The target is an ESAT-6-like protein from Corynebacterium; the sequence shown may be one domain of it. The binder is a nanobody, and its residues are numbered straight along the chain.

Target sequence: MSQFKTEADVMRSTADHADNVNADVNREIDRIQDVAQSVRSSWEGRAQQSFDQLMIKYDDAQRRLTEALSDISNNIRDNAKNFENTDVTTTDNIDRIAATPGLAL

Starting binder sequence: QVQLVESGGGLVQAGGSLRLSCAASGITGEIYRSAWYRQDPGKQRALVARIFSSGITYYDDSVKGRFTISRDNAKNTVHLQMNSLKPEDTAVYYCNARLRGSPIEYWGQGTQVTVSS

Predicted starting complex, target first:
């Protein structure tokens, strides 16, 4: 097994861990939102209105965070695939060069 | 895959009532928050009502006291009871949902509500 293929497997495992972290982070953010909701009834008027606007912004921020984490894990997987493709291509080129008669490099 | 399907829209006279329903299918977890939005021609969708899995609700000021959002967890269905309807309530109404632990927003296809004088 080539060194590059082993490293690609590690990259994919790391991306899987990042996905798990993403799920855990979103569950914790929702737990915090649940706590905030439990105290909403204690507020009135402008405080309640501000809370509602904050909850809307909080939901949007959570979505952006989750997308960023997913992009990171997907980029890691893309890099692992590129490593495997580069390793295969480089090996093929080296073998072709080594099989070429008269090449003394 | 989560799908949301709205129903219950239609034509109604001012002062009348409609009950919109939004059935969710393909659920692989808890629906954390559901909402109804409306869209007027040429405008962005505007929040009408929102309900969290806790049962806490939020309403746009223009519909407070007239509209009620509710959930039927057994059927994965969210309702909007629209009372004392006004011609200004005429719009396409969209169901929206988000699952716990995910920012992915799911939307229905929309249902037309038309309130005539």
């Amino acid at each position: 097994m080539s060194q590059f293929k082993t490293e690609a497997d590690v990259m994919r495992s790391t991306a899987d861990h990042a996905d798990n972290v993403n799920a855990d982070v979103n569950r914790e953010i929702d737990r915090i939102q649940d706590v905030a909701q439990s105290v909403r009834s204690s507020w009135e008027g402008r405080a309640q209105q501000s809370f509602d606007q904050l909850m809307i912004k909080y939901d949007d921020a959570q979505r952006r965070l989750t997308e960023a984490l997913s992009d990171i894990s997907n980029n890691i997987r893309d890099n692992a695939k590129n490593f495997e493709n580069t390793d295969v291509t480089t090996t093929d080129n080296i073998d072709r060069i080594a099989a070429t008669p008269g090449l003394a490099l | 895959q989560v799908q949301l399907v709205e129903s219950g829209g239609g034509l109604v006279q001012a002062g009348g009532s409609l009950r919109l329903s939004c059935a969710a299918s393909g659920i692989t977890g808890e629906i954390y928050r559901s909402a109804w939005y409306r869209q007027d021609p040429g405008k962005q969708r505007a929040l009408v009502a929102r309900i969290f899995s806790s049962g806490i609700t939020y309403y746009d000021d223009s519909v407070k006291g007239r509209f009620t959002i509710s959930r039927d967890n057994a059927k994965n269905t969210v309702h909007l009871q629209m009372n004392s309807l006004k011609p200004e309530d005429t719009a396409v109404y969209y169901c929206n949902a988000r699952l716990r632990g995910s920012p992915i927003e799911y939307w229905g296809q929309g249902t037309q509500v038309t309130v005539s004088s």

Every structure and every effect on binding described here is a reasonable guess from a structure prediction model, and none of it was measured in a laboratory.

Trial 1. Introducing G101P into the binder was predicted to lower its affinity for the target, by a plain margin. Gly101 sat in CDR3, where its backbone hydrogen-bonded to the target's Asp30. With Pro101 the model settled on no reliable placement, so the new contacts are unknown. Proline's ring stiffens the backbone, which probably suits poorly a spot where the backbone itself made the contact. The starting design stayed the template.

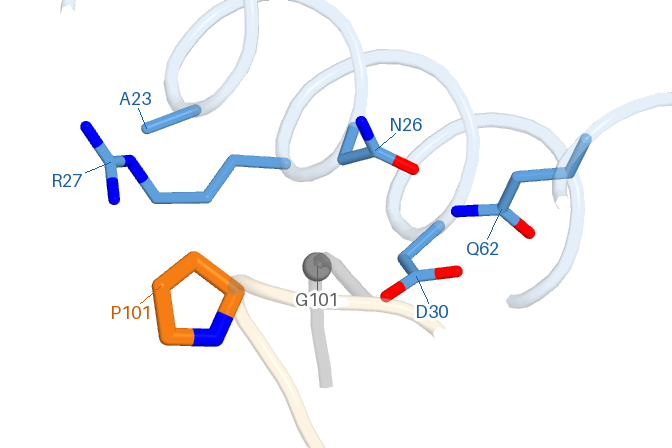
Close-up of G101P, with the variant laid onto the earlier design's pose: old side chain gray, new one orange, and the target's Ala23, Asn26, Arg27, Asp30 and Gln62 blue. Here and below, any dashes link polar atoms that lie close in one sampled model; the text goes by what most predictions agree on, which may be fewer bonds.

Trial 2. Logged R100Y. Predicted affinity for the target: worsened, plainly. Arg100, also in CDR3, had formed a salt bridge with the target's Asp34. Tyrosine is aromatic and can hydrogen-bond, but it carries no positive charge, so the loss of that ion pair is the likely reason. The model gave no trustworthy view of what Tyr100 touched instead. The template was unchanged.

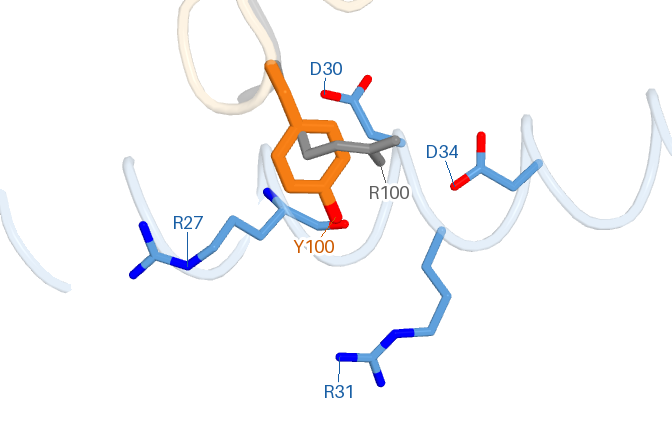
Close-up of R100Y, with the variant laid onto the earlier design's pose, beside the target's Arg27, Asp30, Arg31 and Asp34.

Trial 3. Bottom line on R98Y: poorer predicted binding, again by a plain margin. Arg98 in CDR3 had paired its charge with the target's Asp30. Tyr98 could not repeat that, being neutral, and this probably counted against it. Its actual contacts could not be read, because the predicted pose was too uncertain. The template still carried Arg98.

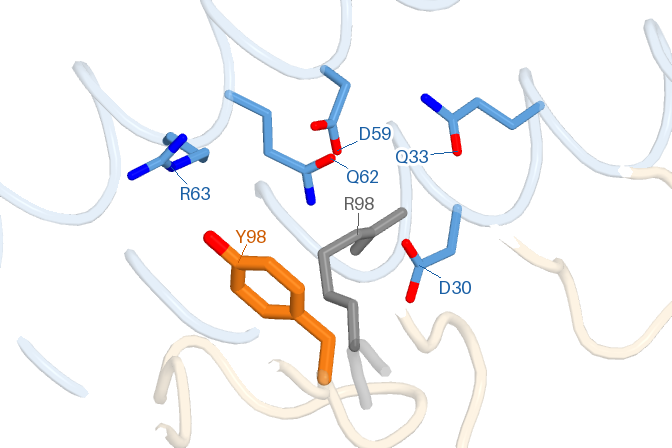
Close-up of R98Y, with the target's Asp30, Gln33, Asp59, Gln62 and Arg63 drawn.

Trial 4. For the R98K variant, predicted affinity for the target relative to the template rose, a plain gain. Lys98 kept the positive charge and the salt bridge with the target's Asp30, and added a hydrogen bond to the target's Asn26. Elsewhere in CDR3, the binder's Glu105 gained a salt bridge with the target's Arg63. These extra polar contacts may account for the improvement, though their separate shares cannot be told apart. R98K was carried forward, and the template now had Lys98.

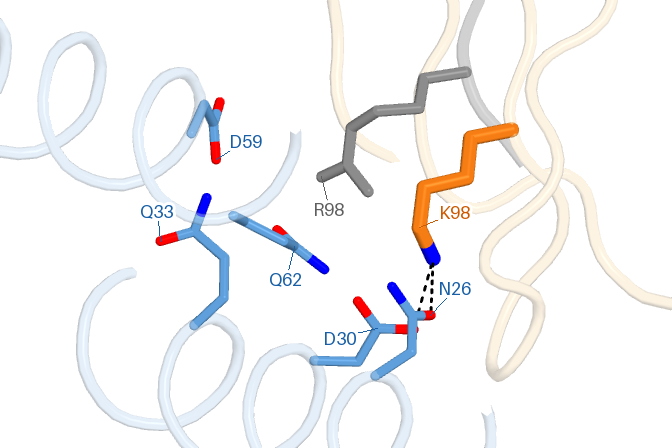
Close-up of R98K, with the target's Asn26, Asp30, Gln33, Asp59 and Gln62 drawn.

Trial 5. Mutant: P103L; classification: predicted affinity-reducing, by a large margin. In the template, Pro103 near the end of CDR3 rested against the target's Asn22, Asn26 and Thr66. Leucine is also nonpolar, but it is bulkier and lacks the ring that holds proline rigid. That difference in shape may have disturbed the loop; with no dependable pose for Leu103, this remains a guess. P103L was not kept.

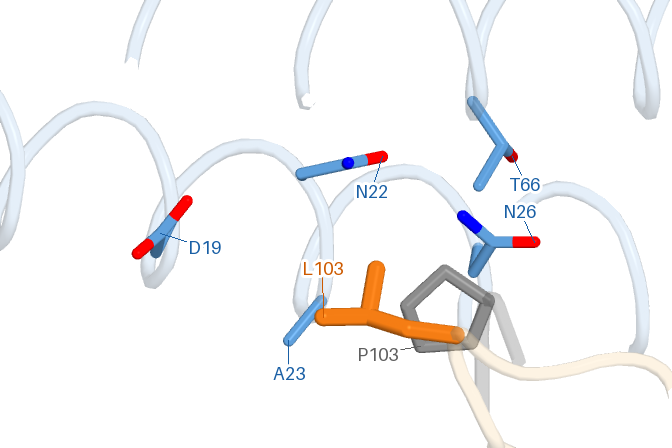
Close-up of P103L, with the target's Asp19, Asn22, Ala23, Asn26 and Thr66 drawn.

Trial 6. Introducing Y58R into the binder was predicted to keep its affinity for the target about level. Tyr58 in CDR2 had lain against the target's Asp52 and Ile56. Arg58 held on to Ile56, reached Met55 and gave up Asp52, with no salt bridge to that acid despite the opposite charges. Farther off, the binder's Tyr32 lost a hydrogen bond to the target's Gln37, and the binder's Arg33 lost its salt bridge with the target's Asp59. Such losses would suggest a weaker binder, so the contacts do not explain the level result. With no gain, the template kept Tyr58.

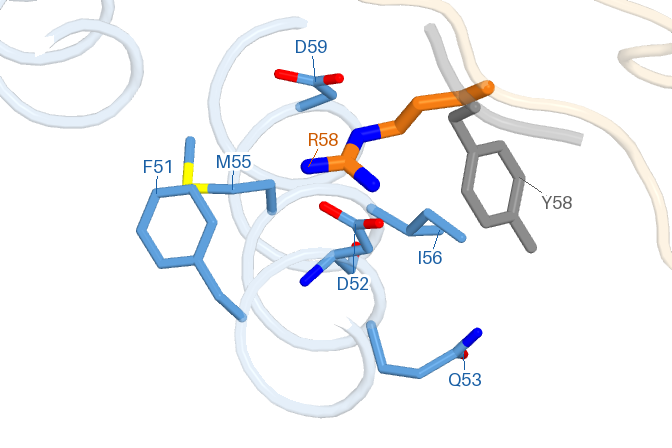
Close-up of Y58R, with the target's Phe51, Asp52, Gln53, Met55, Ile56 and Asp59 drawn.

Trial 7. Logged R100Y, this time on the template with Lys98. Predicted affinity for the target: worsened, by a large margin. Arg100 was still paired with the target's Asp34, and tyrosine again brought no charge to replace it. The missing ion pair remains the likeliest reason, although the model once more offered no clear placement for Tyr100. The drop was larger than on the starting design, and the contacts do not show why. Arg100 stayed.

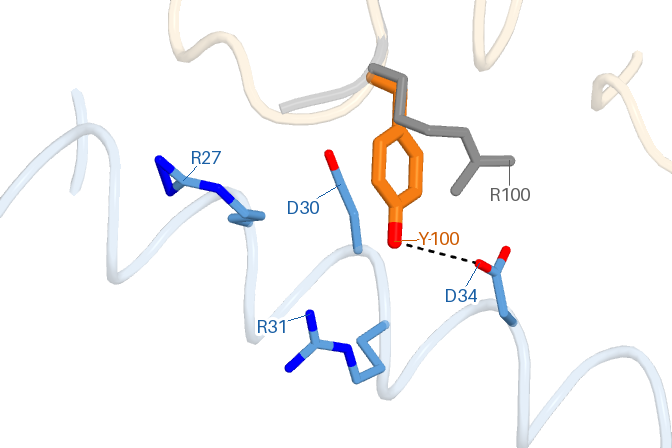
Close-up of R100Y on the Lys98 template, with the target's Arg27, Asp30, Arg31 and Asp34 drawn.

Trial 8. Bottom line on S54D: poorer predicted binding, by a plain margin. Ser54 in CDR2 was small and neutral, and hydrogen-bonded to the target's Gln37. Asp54 is still polar but negatively charged, and the target's surface here already holds several acids, among them Asp30, Asp34 and Asp59. Repulsion is a plausible reason, but the contacts of Asp54 were not resolved well enough to check it. The template kept Ser54.

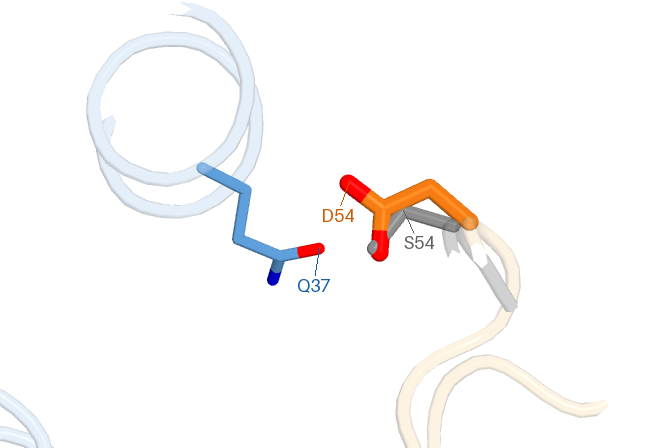
Close-up of S54D, with the variant laid onto the earlier design's pose, beside the target's Gln37.

Trial 9. For the R33P variant, predicted affinity for the target relative to the template fell, and fell far. Arg33 in CDR1 had made a salt bridge with the target's Asp59, even though the target's Arg63, of like charge, lay close by. Proline is uncharged and cannot form that pair, which probably explains much of the loss. No firm pose emerged to show where Pro33 went. Arg33 was retained.

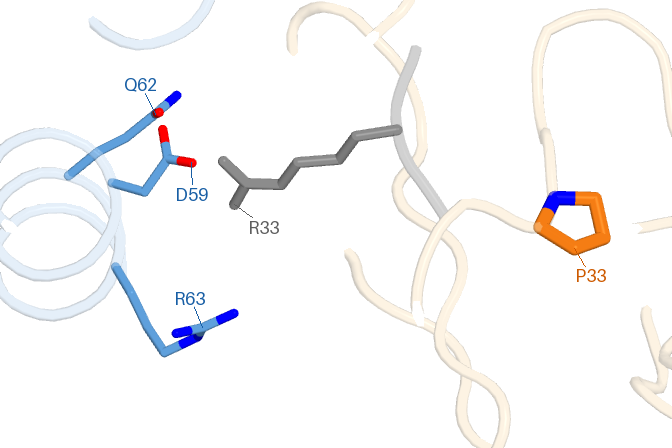
Close-up of R33P, with the variant laid onto the earlier design's pose, beside the target's Asp59, Gln62 and Arg63.

Trial 10. Mutant: Y32W; classification: predicted affinity-reducing, by a plain margin. Tyr32 in CDR1 was busy: its side chain hydrogen-bonded to the backbone of the target's Asp30 and to the target's Asp34 and Gln37, and its ring lay against Asp30, Gln33 and Asp34. Tryptophan is aromatic too, but larger and without tyrosine's hydroxyl group, so it probably could not replace that set of contacts. What it did form was left unclear by the model. The template kept Tyr32.

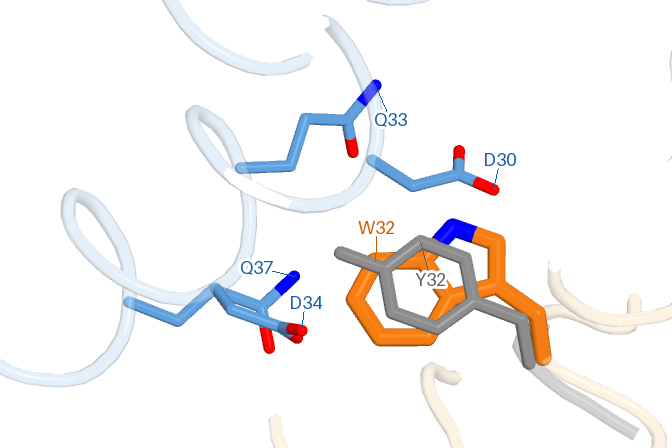
Close-up of Y32W, with the target's Asp30, Gln33, Asp34 and Gln37 drawn.

Trial 11. Introducing F52N into the binder was predicted to lower its affinity for the target by a large margin. Phe52 in CDR2 covered the target's Gln33 and Gln37. Asparagine is smaller and polar, and although it could in principle hydrogen-bond to glutamine, it offers much less nonpolar surface to lay across these side chains. That is the probable cost, with the usual caution that the pose of Asn52 was not reliable. Phe52 remained in the template.

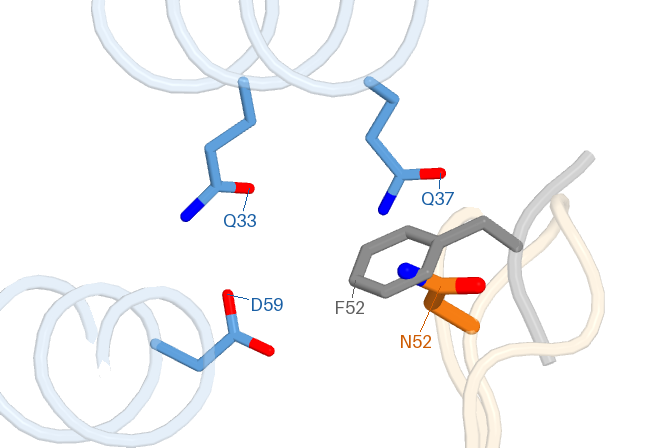
Close-up of F52N, with the target's Gln33, Gln37 and Asp59 drawn.

Trial 12. Logged F52L. Predicted affinity for the target: improved, by a large margin. Leu52 covered the same two target residues as Phe52 had, Gln33 and Gln37. Around it, the binder's Arg50 moved its packing from the target's Asp59 to Ile56, while the binder's Tyr32 and Ser54 each lost a hydrogen bond to Gln37. On balance that is no richer a set of contacts, so the list does not explain so large a gain. Leucine's smaller, flexible side chain may simply fit better. The template now had Leu52 along with Lys98.

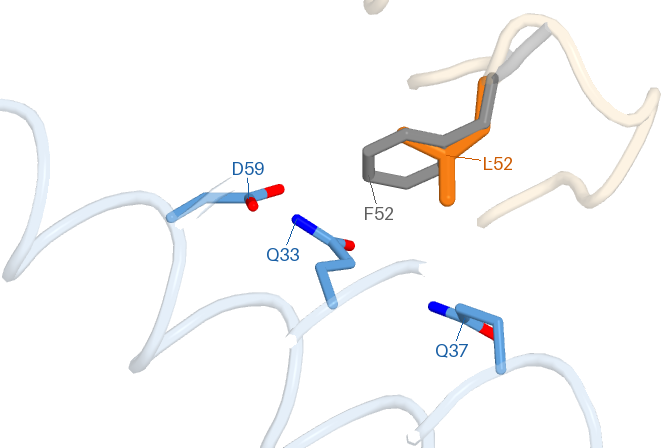
Close-up of F52L, with the target's Gln33, Gln37 and Asp59 drawn.

Trial 13. Bottom line on R50K: much poorer predicted binding. Arg50 in CDR2 lay on the target's Ile56 and formed a salt bridge with Asp59. Lys50 did both and also paired with the target's Asp60, while the binder's Leu52 picked up Met55, Ile56 and Asp59. Against this, the binder's Tyr32 lost its packing on Asp30 and its hydrogen bond to Asp34, and Arg33 no longer packed on Asp59. The local gains apparently did not repay those losses in CDR1. Arg50 stayed.

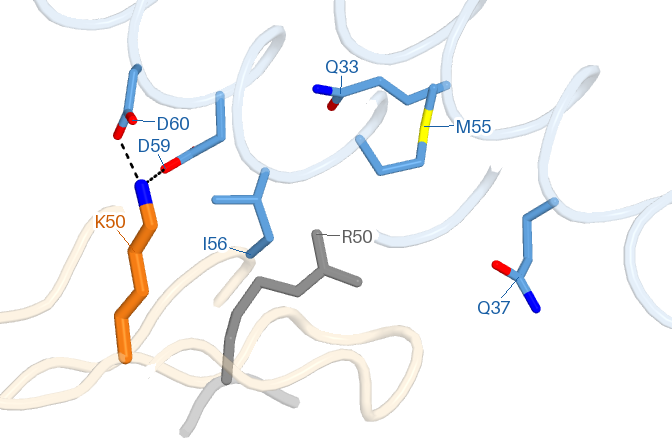
Close-up of R50K, with the target's Gln33, Gln37, Met55, Ile56, Asp59 and Asp60 drawn.

Trial 14. For the L52E variant, predicted affinity for the target relative to the template fell by a large margin. Leu52 had been resting on the target's Gln33 and Gln37. Glutamate is longer, but it puts a negative charge where a nonpolar side chain had been, close to a surface rich in acids. That is the likely fault, though Glu52 was given no dependable position. The template kept Leu52.

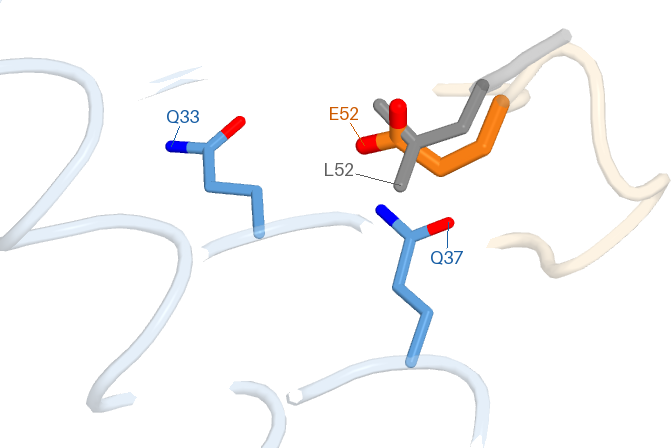
Close-up of L52E, with the target's Gln33 and Gln37 drawn.

Trial 15. Mutant: R100H; classification: predicted affinity-reducing, by a large margin. The salt bridge between Arg100 and the target's Asp34 was again at stake. Histidine is shorter than arginine and mostly uncharged near neutral pH, so it was probably a weak substitute. The model could not place His100 with any assurance. Arg100 was kept.

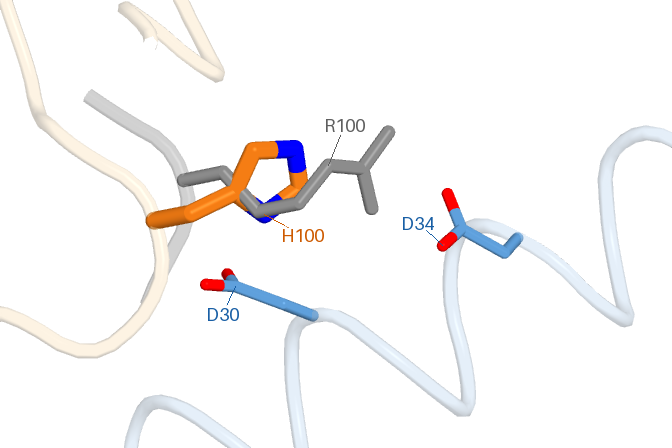
Close-up of R100H, with the target's Asp30 and Asp34 drawn.

Trial 16. Introducing R33K into the binder was predicted to lower its affinity for the target by a large margin. On paper Lys33 did well: it kept the packing and salt bridge with the target's Asp59 and the hydrogen bond to Gln62, and added one to Gln33. Nearby, the binder's Arg50 shifted its packing from Ile56 to Asp59, and Ser54 regained its hydrogen bond to Gln37. The contacts do not account for the drop. The template held on to Arg33.

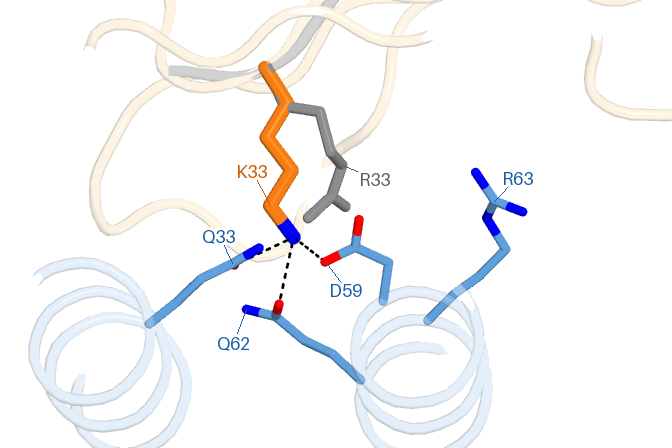
Close-up of R33K, with the target's Gln33, Asp59, Gln62 and Arg63 drawn.

Trial 17. Logged I56V. Predicted affinity for the target: improved, by a plain margin. The binder's Ile56, in CDR2, had touched the target's Gln37 and Arg40. Val56, slightly smaller and just as nonpolar, kept Arg40 and let go of Gln37. Fewer contacts do not explain a gain; perhaps the trimmer side chain sits more comfortably there. I56V was carried forward, joining Lys98 and Leu52 in the template.

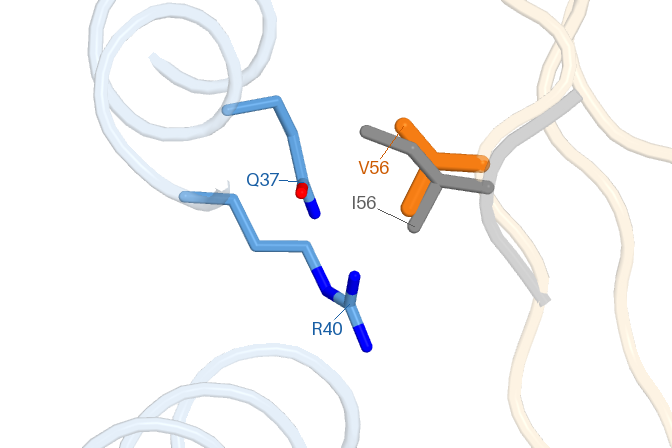
Close-up of I56V, with the target's Gln37 and Arg40 drawn.

Trial 18. Bottom line on R100K: much poorer predicted binding. Lys100 kept the positive charge, yet the salt bridge with the target's Asp34 was gone, leaving only faint contact with Asp30 and Asp34. The binder's Pro103 gained packing on the target's Asn26 and Thr66, which evidently did not make up for it. Losing the ion pair is the probable reason. Arg100 stayed, and the template was unchanged.

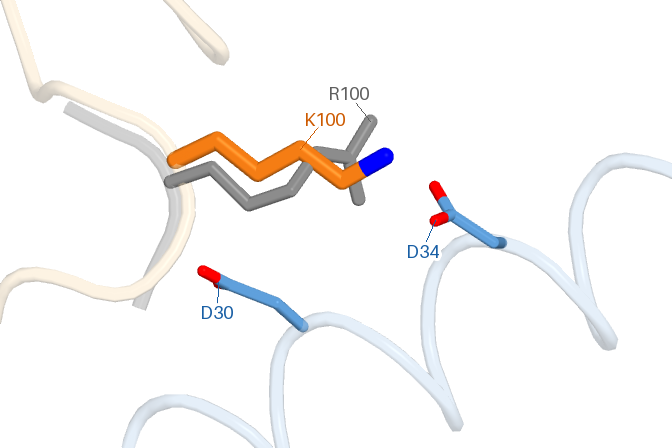
Close-up of R100K, with the target's Asp30 and Asp34 drawn.

The best design overall was therefore the one from trial 17, carrying R98K + F52L + I56V, and it was predicted to bind far better than the starting design.

Final binder sequence: QVQLVESGGGLVQAGGSLRLSCAASGITGEIYRSAWYRQDPGKQRALVARILSSGVTYYDDSVKGRFTISRDNAKNTVHLQMNSLKPEDTAVYYCNAKLRGSPIEYWGQGTQVTVSS

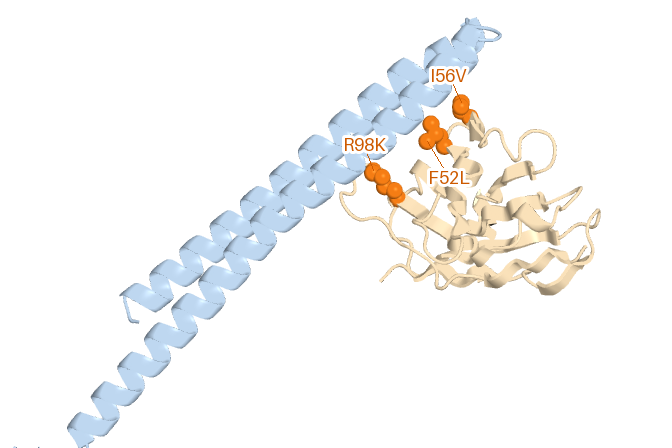
The whole final complex, with the target pale blue, the binder pale orange and the side chains that differ from the start shown as orange spheres.

What this target wants, as far as the predictions go, is positive charge set against its helical acids, with the right side chain at each place. At binder positions 33, 50 and 100 they favor arginine, facing the target's Asp59, Asp59 and Asp34. Lysine was predicted to be much worse at all three, even where it kept its salt bridge. Position 98, facing Asp30, favored lysine over arginine, and neutral tyrosine did worse than arginine there. Charge is thus needed, but does not suffice.

Position 52, over the target's Gln33 and Gln37, favored a nonpolar side chain, with leucine ahead of phenylalanine and both asparagine and glutamate poor. Position 56 favored valine over isoleucine beside Arg40. Tyr32 looked worth keeping for its combination of ring and hydrogen bonds, as did Gly101 for its backbone bond to Asp30 and Pro103 for its compact packing, each on the evidence of a single replacement. Position 58 seemed tolerant, since arginine matched tyrosine.

The predictions advise against adding negative charge in CDR2, which did badly at positions 52 and 54, and against proline at 33 or 101. Ser54 beat aspartate, but its hydrogen bond to Gln37 was absent after the large gain of F52L, so that bond seems dispensable. Contact lists alone were an imperfect guide: they left the gains from F52L and I56V, and the loss from R33K, largely unexplained.